# Reading a nanobody interface with a DUF493 protein

The target was a DUF493 domain-containing protein from Candidatus Brocadiales, possibly a single domain of it.

Target sequence: MIEKRDNEETGVDYPCEWVYKVIGHDKKSVHNAVAGIIQDSDYDIKDSNTSKTGKYVSFNITVLVGDETYRNKIYLAFKEHSDIKFVF

Starting nanobody (VHH) sequence: QVQLQESGGGLVQPGGSLRLSCAASGSISNILGMGWYRQAPGKQREQVATITFDGDTLYADSVKGRFTISRDNAKNTVYLQMNSLKPEDTAVYYCNAVKQKPRGYQEDSWGQGTQVTVSS

Predicted structure:
Amino acid sequence: MIEKRDNEETGVDYPCEWVYKVIGHDKKSVHNAVAGIIQDSDYDIKDSNTSKTGKYVSFNITVLVGDETYRNKIYLAFKEHSDIKFVF
Amino acid sequence: QVQLQESGGGLVQPGGSLRLSCAASGSISNILGMGWYRQAPGKQREQVATITFDGDTLYADSVKGRFTISRDNAKNTVYLQMNSLKPEDTAVYYCNAVKQKPRGYQEDSWGQGTQVTVSS
């Protein structure tokens, strides 16, 4: 039931747009982390179902990924970044 | 589509406990994570507890140490054990699932909600 889909099972065709949902403490720190990780590569960042009264904020990050290796590298970079508390 | 069915809400006194359940059905493959959000009257919906495919959990600071999220993949169910309940925990609790879709999209699905009321 709760499982990560990989491209071998799904038949994902690259290049493609891939969406990560990231959660952090505040907008500025998350935006800076995303910019640092993806740098000048194409991406889009939009608010997700965040609560302003909750401690965390959530964003959907759309990244153009050329292959599964890059897709997974971005996932791990988000997961390891101190300003990103959670990533899907 | 993923269908989510919450249960376990109710009326409880301060200091009491409740266990919420969220059973997932339908197209439940490739769920990356599930969690609980809550919304009190006049407030925005807030994240409470989330669990991912690799077992990571995230709790709101207001519930850390009191609430525990867990999963049973064989039953397609996630649970929220809520202990030491306080009046400020009163809200409608919604189950959420995040599903990986083809072409890299993520899709949120939501349950109907279950009321939790903490009152003496």

The site spanned target strands carrying E17, W18, V19, K21, I23, K85 and F86, a helical region bearing K79, and loops that included M1 to D6, K55, Y56 and F88. Numbering runs sequentially along each chain, with no antibody convention applied.

All structures and binding outcomes here were computed, and none was measured in an assay. Each mutant was made from the best design so far, called the working design, and compared with it. The starting nanobody could not be placed reliably on the target.

## 1. L58T and R103K

The mutant with L58T in CDR2 and R103K in CDR3 was expected to bind more weakly than the working design, and was dropped. Threonine made position 58 smaller and more polar, while lysine kept the positive charge at 103. Neither design had a dependable pose, so contacts could not explain the loss or assign it to either mutation.

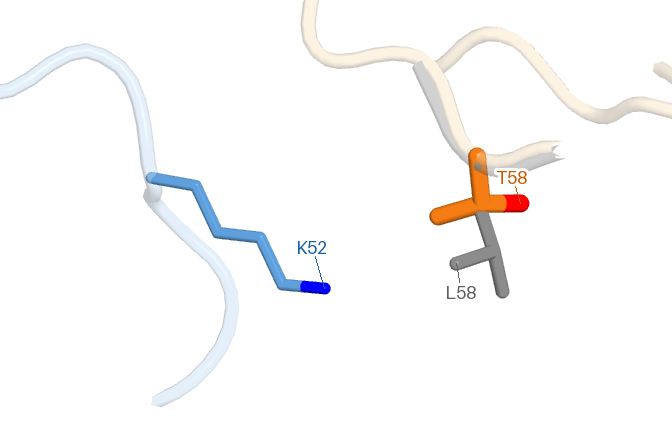
L58T near target K52, with the old binder laid onto the new pose, the old side chain gray, the new one orange and the target residue blue. The close-ups each come from a single predicted structure, whose polar contacts are dashed; a bond that most other predictions lack is treated as absent in the text.

## 2. L58N and Y105G

With L58N and the CDR3 mutation Y105G, the interface was predicted to bind worse, so the starting sequence stayed. Both mutations removed nonpolar surface, and glycine may also have loosened the loop. The binder's placement remained uncertain, and the two effects could not be separated.

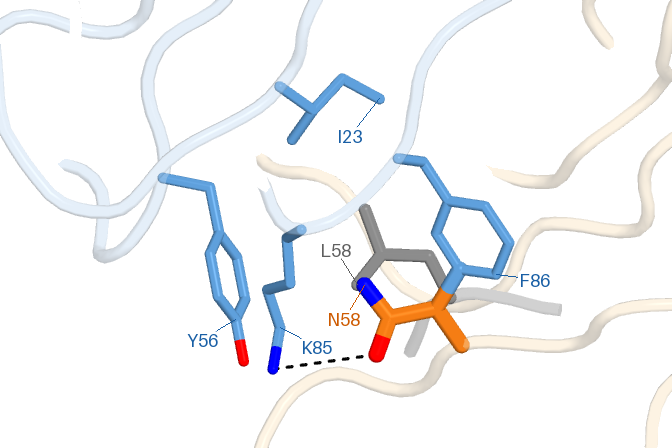
L58N with target I23, Y56, K85 and F86.

## 3. F53S

Per the model, F53S in CDR2 probably left recognition of the target about the same, and it was not kept. The phenylalanine's contacts were unknown, and the serine found no consistent partner. The aromatic ring appeared to contribute little in this background.

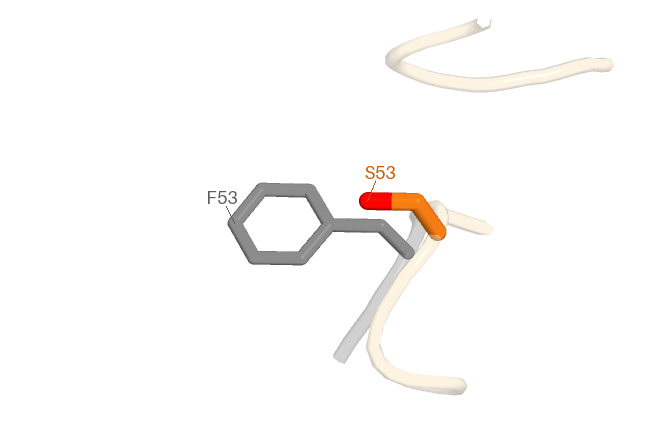
F53S, with the old binder laid onto the new pose and no target residue near enough to draw.

## 4. D56K and Q100R

Carrying D56K in CDR2 and Q100R in CDR3, the binder was predicted to attach more firmly, and this mutant became the working design. Contacts could now be read at both positions. Binder R100 lay against target W18 and hydrogen-bonded to the backbone of target V19. Arginine suits such a spot, because its flat, charged tip can rest on an aromatic ring and donate hydrogen bonds.

Binder K56 leaned on target F86, although it also sat near the like charge of target K79. Since the mutations arrived together, this comparison credited neither alone.

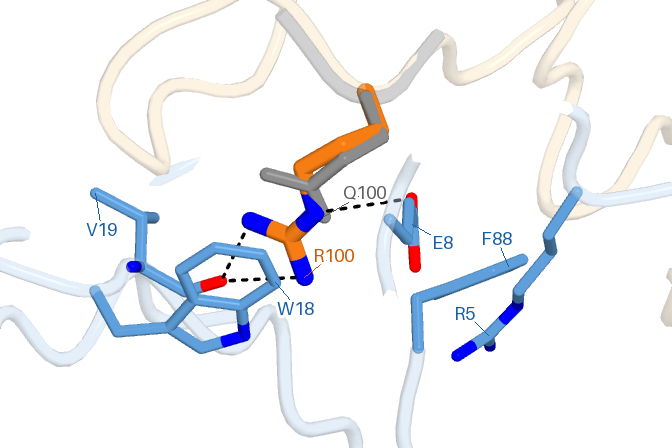
Q100R with target R5, E8, W18, V19 and F88.

## 5. N30Y and R100V

The model said that N30Y in CDR1, together with R100V, greatly weakened the interface, and both were discarded. Binder N30 had rested against target R5, and binder R100 had engaged target W18 and V19. The mutant had no reliable pose. Valine lacks arginine's reach and side-chain hydrogen bonding, a plausible cause, but the bulkier tyrosine may have contributed.

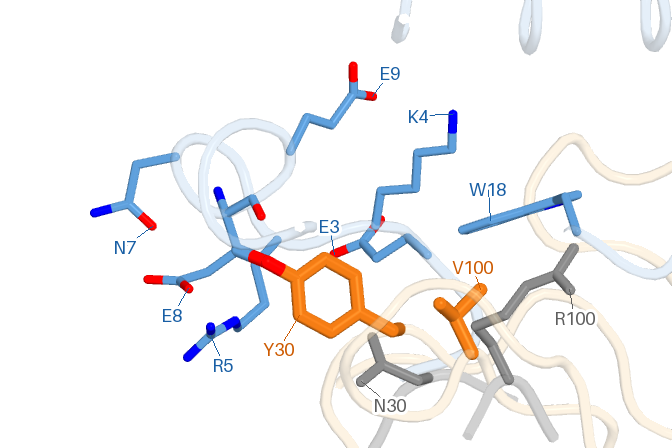
N30Y and R100V among target residues including K4, R5, E8 and W18.

## 6. L58Y

The predicted effect of L58Y on binding was a large reduction, so leucine stayed. Binder L58 had nestled among target I23, Y56, K85 and F86, a largely nonpolar patch if the lysine's carbon chain is included. With tyrosine, the binder could no longer be placed with confidence. The larger, rigid ring probably fitted this space poorly.

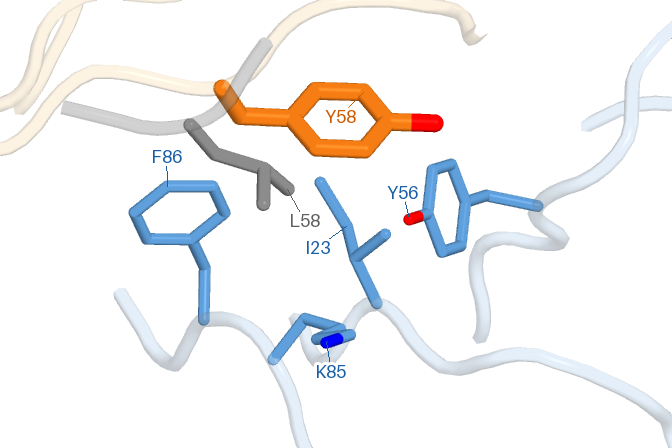
L58Y with target I23, Y56, K85 and F86.

## 7. D54S

The CDR2 mutant D54S was expected to bind far more weakly than the working design, and was set aside. Binder D54 had formed a salt bridge with target K79, and with neutral serine the whole pose became uncertain. The charge pair seemed to anchor CDR2, and may also have offset repulsion between binder K56 and that same target lysine.

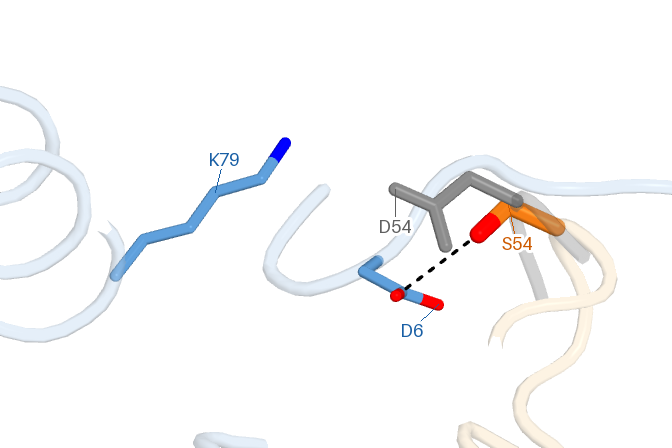
D54S with target D6 and K79.

## 8. L58N

For the L58N mutant, the interface was computed to bind far worse, and the working design stood. Leucine's fit against target I23, Y56, K85 and F86 gave way to an unresolved pose. Asparagine is close to leucine in size but polar, which suggested that this patch needed hydrophobic character as well as a suitable volume.

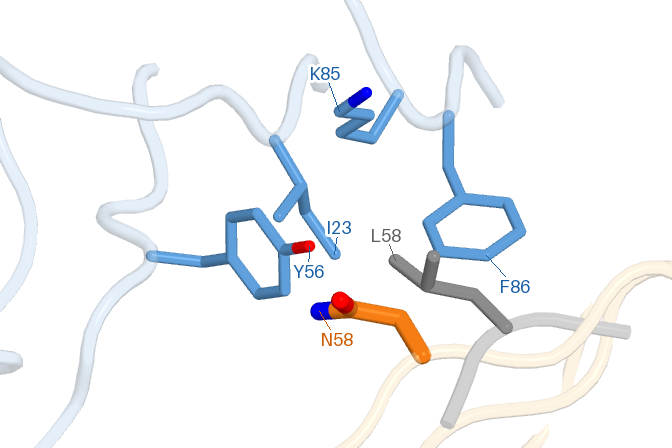
L58N with target I23, Y56, K85 and F86.

## 9. N30S and R100G

Per the model, N30S with R100G severely impaired recognition of the target, and neither was retained. Serine shortened the side chain that had touched target R5, and glycine removed the one that had reached target W18 and V19. No trustworthy pose remained. As in mutant 5, losing arginine was a likely cause, but binder position 30 changed both times, so its role was never isolated.

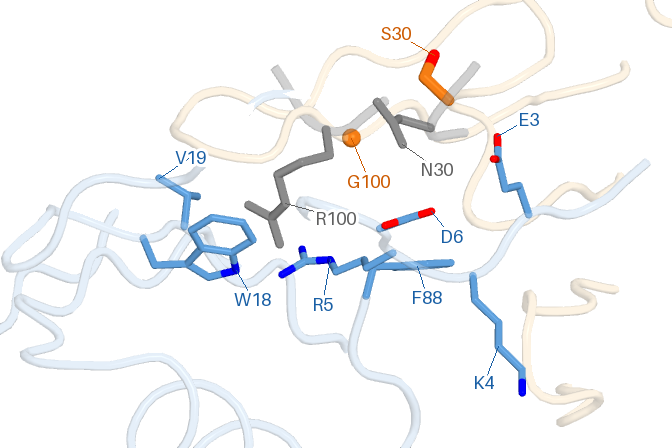
R100G and N30S among target residues including R5, W18, V19 and F88.

## 10. Y105K

Carrying Y105K, the binder was predicted to hold the target more firmly, and the mutation joined the working design. The tyrosine had only grazed target E17 and V19, whereas the lysine formed a salt bridge with E17. Trading a little-used ring for a flexible, complementary charge plausibly explained the gain.

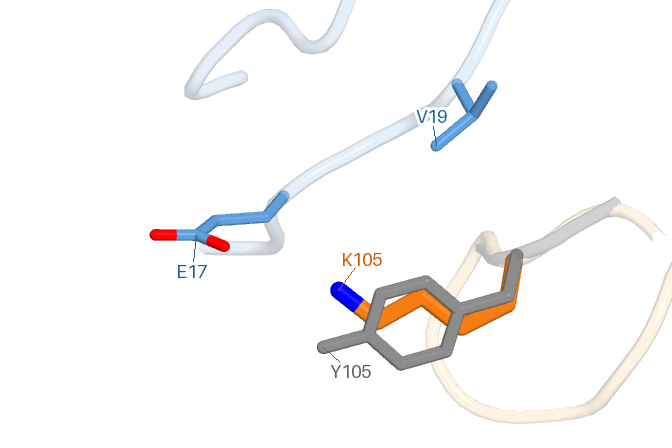
Y105K with target E17 and V19.

## 11. Q106T

The model said that Q106T in CDR3 strengthened the interface, and it was carried forward. Glutamine had touched target V19 and hydrogen-bonded to its backbone, while threonine kept only the packing. Elsewhere, binder T52 lost contact with target F88, and binder K56 with target F86. These losses did not explain the improvement. Threonine favors extended backbones, so it may have steadied CDR3 beside the target strand.

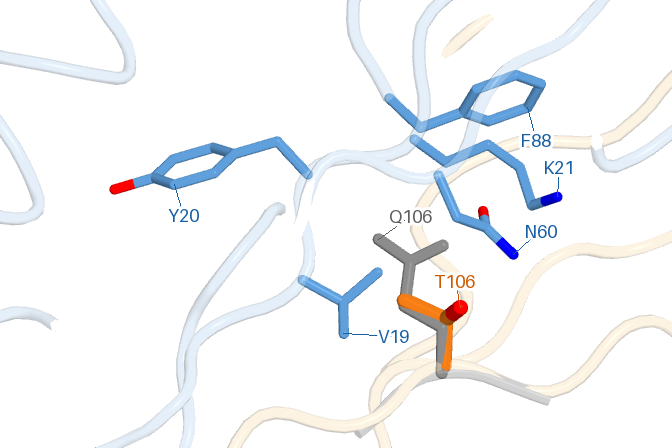
Q106T with target V19, Y20, K21, N60 and F88.

## 12. K56D

Judged against the working design, the computed effect of K56D was a large reduction in binding, so lysine remained. Binder K56 had sat near target K79, an apparently unfavorable pairing. Yet aspartate did not pair with K79. The binder adopted a different pose, in which D56 hydrogen-bonded to target S51 and T53 and to the backbone of target K52 and T53, and touched target T53 and Y56.

Restoring the starting residue thus suggested that position 56 mattered in its own right, perhaps by favoring one pose over another. The new hydrogen bonds did not rescue the prediction.

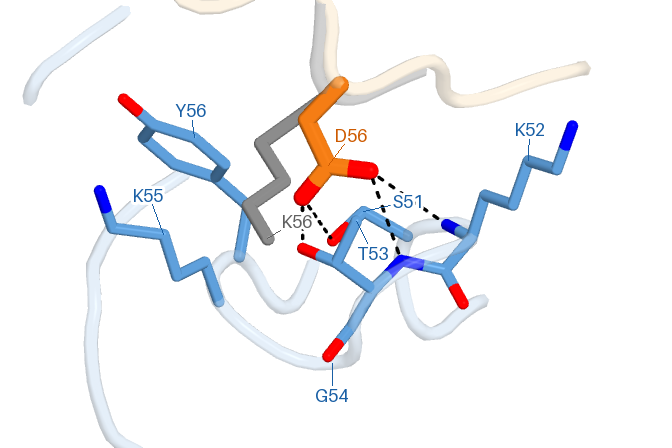
K56D with target S51 through Y56, the old binder laid onto the new pose.

## 13. F53L

The F53L mutant was expected to bind about as tightly as the working design, and was not adopted. Binder F53 had lain against target I2 and K4, while leucine made no lasting contact. Together with F53S, this implied that the ring's contacts added little.

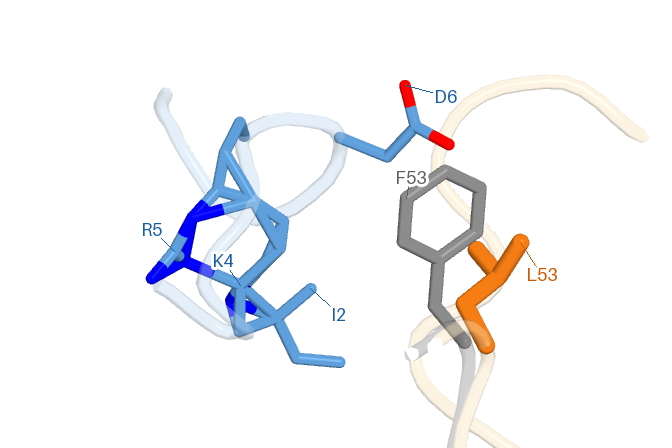
F53L with target I2, K4, R5 and D6.

## 14. T52S

For the CDR2 mutant T52S, the interface was predicted to bind better, and it became the working design. Serine touched target F86 as threonine had, and the new contacts appeared in CDR1. Binder I28 met target M1, binder M34 met target I2, and binder I31 formed a backbone-to-backbone hydrogen bond with target E3. Removing a methyl group may have let CDR1 settle against the target's N-terminal segment.

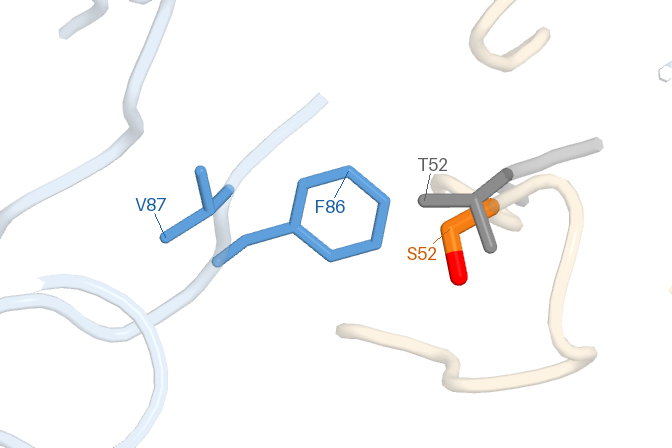
T52S with target F86 and V87.

## 15. Y59R

Per the model, Y59R in CDR2 probably left recognition intact, and the working design was unchanged. Both side chains merely brushed target Y56. Binder L32 shifted from target K4 to R5, binder I31 lost its backbone bond to target E3, and binder M34 lost contact with target M1. The target's N-terminal contacts could apparently rearrange at little cost.

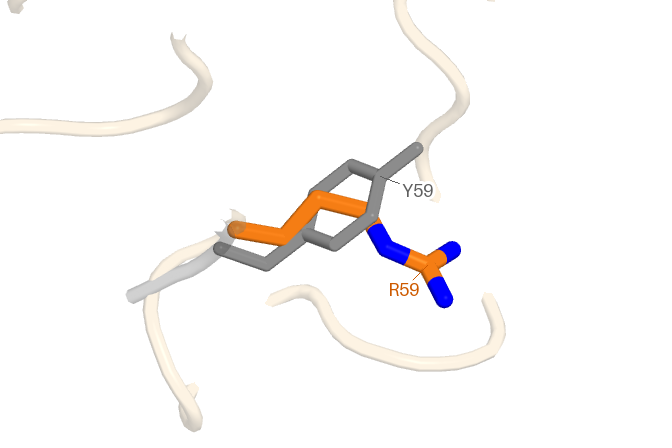
Y59R, with no target residue near enough to draw.

## 16. L58N

Carrying L58N in this later background, the binder was predicted to attach far less firmly, and leucine was retained. Binder L58 had still occupied the patch of target I23, Y56, K85 and F86, and asparagine again left the pose unresolved. Gains elsewhere evidently could not compensate for a polar side chain here.

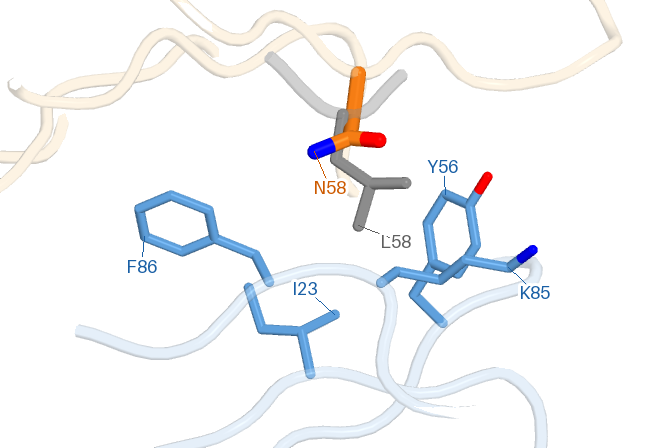
L58N with target I23, Y56, K85 and F86.

## The final design

The best design was mutant 14, which carried T52S, D56K, Q100R, Y105K and Q106T. It was predicted to bind far better than the start, and its interface was modelled with confidence.

Final sequence: QVQLQESGGGLVQPGGSLRLSCAASGSISNILGMGWYRQAPGKQREQVATISFDGKTLYADSVKGRFTISRDNAKNTVYLQMNSLKPEDTAVYYCNAVKRKPRGKTEDSWGQGTQVTVSS

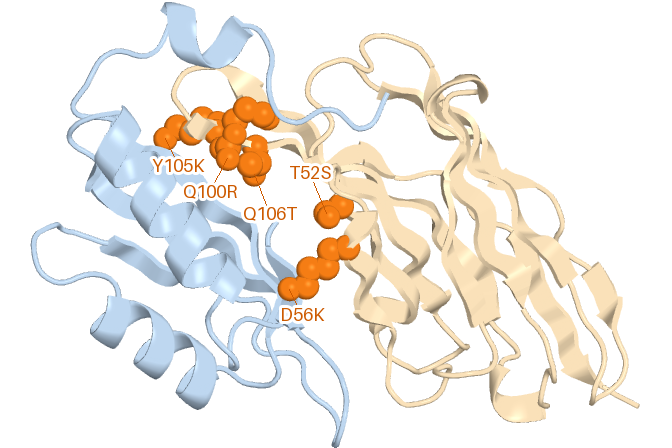
The whole final complex, with the target pale blue, the binder pale orange and side chains that differ from the start as orange spheres.

## What this target wants from a binder

The predictions spoke most clearly about CDR2. They favored a medium-sized hydrophobic side chain, leucine, at binder position 58 against target I23, Y56, K85 and F86, and an acidic one at 54 opposite target K79. They also preferred serine to threonine at binder position 52 and lysine to aspartate at 56. Binder positions 53 and 59 tolerated the replacements tried.

In CDR3, the favored designs had arginine at 100 against target W18 and V19, although it was never changed alone, and threonine at 106 on target V19. Lysine was preferred to tyrosine at 105, though its salt bridge to target E17 was not among the final contacts. Untested support came from nonpolar CDR1 residues on target M1 and I2, a backbone bond from binder G104 to target V19, and salt bridges from binder E46 and D108 to target K55 and K21, respectively.

The predictions argued against polar or bulky aromatic residues at binder position 58, removing the charge at 54, aspartate at 56, and probably short side chains at 100.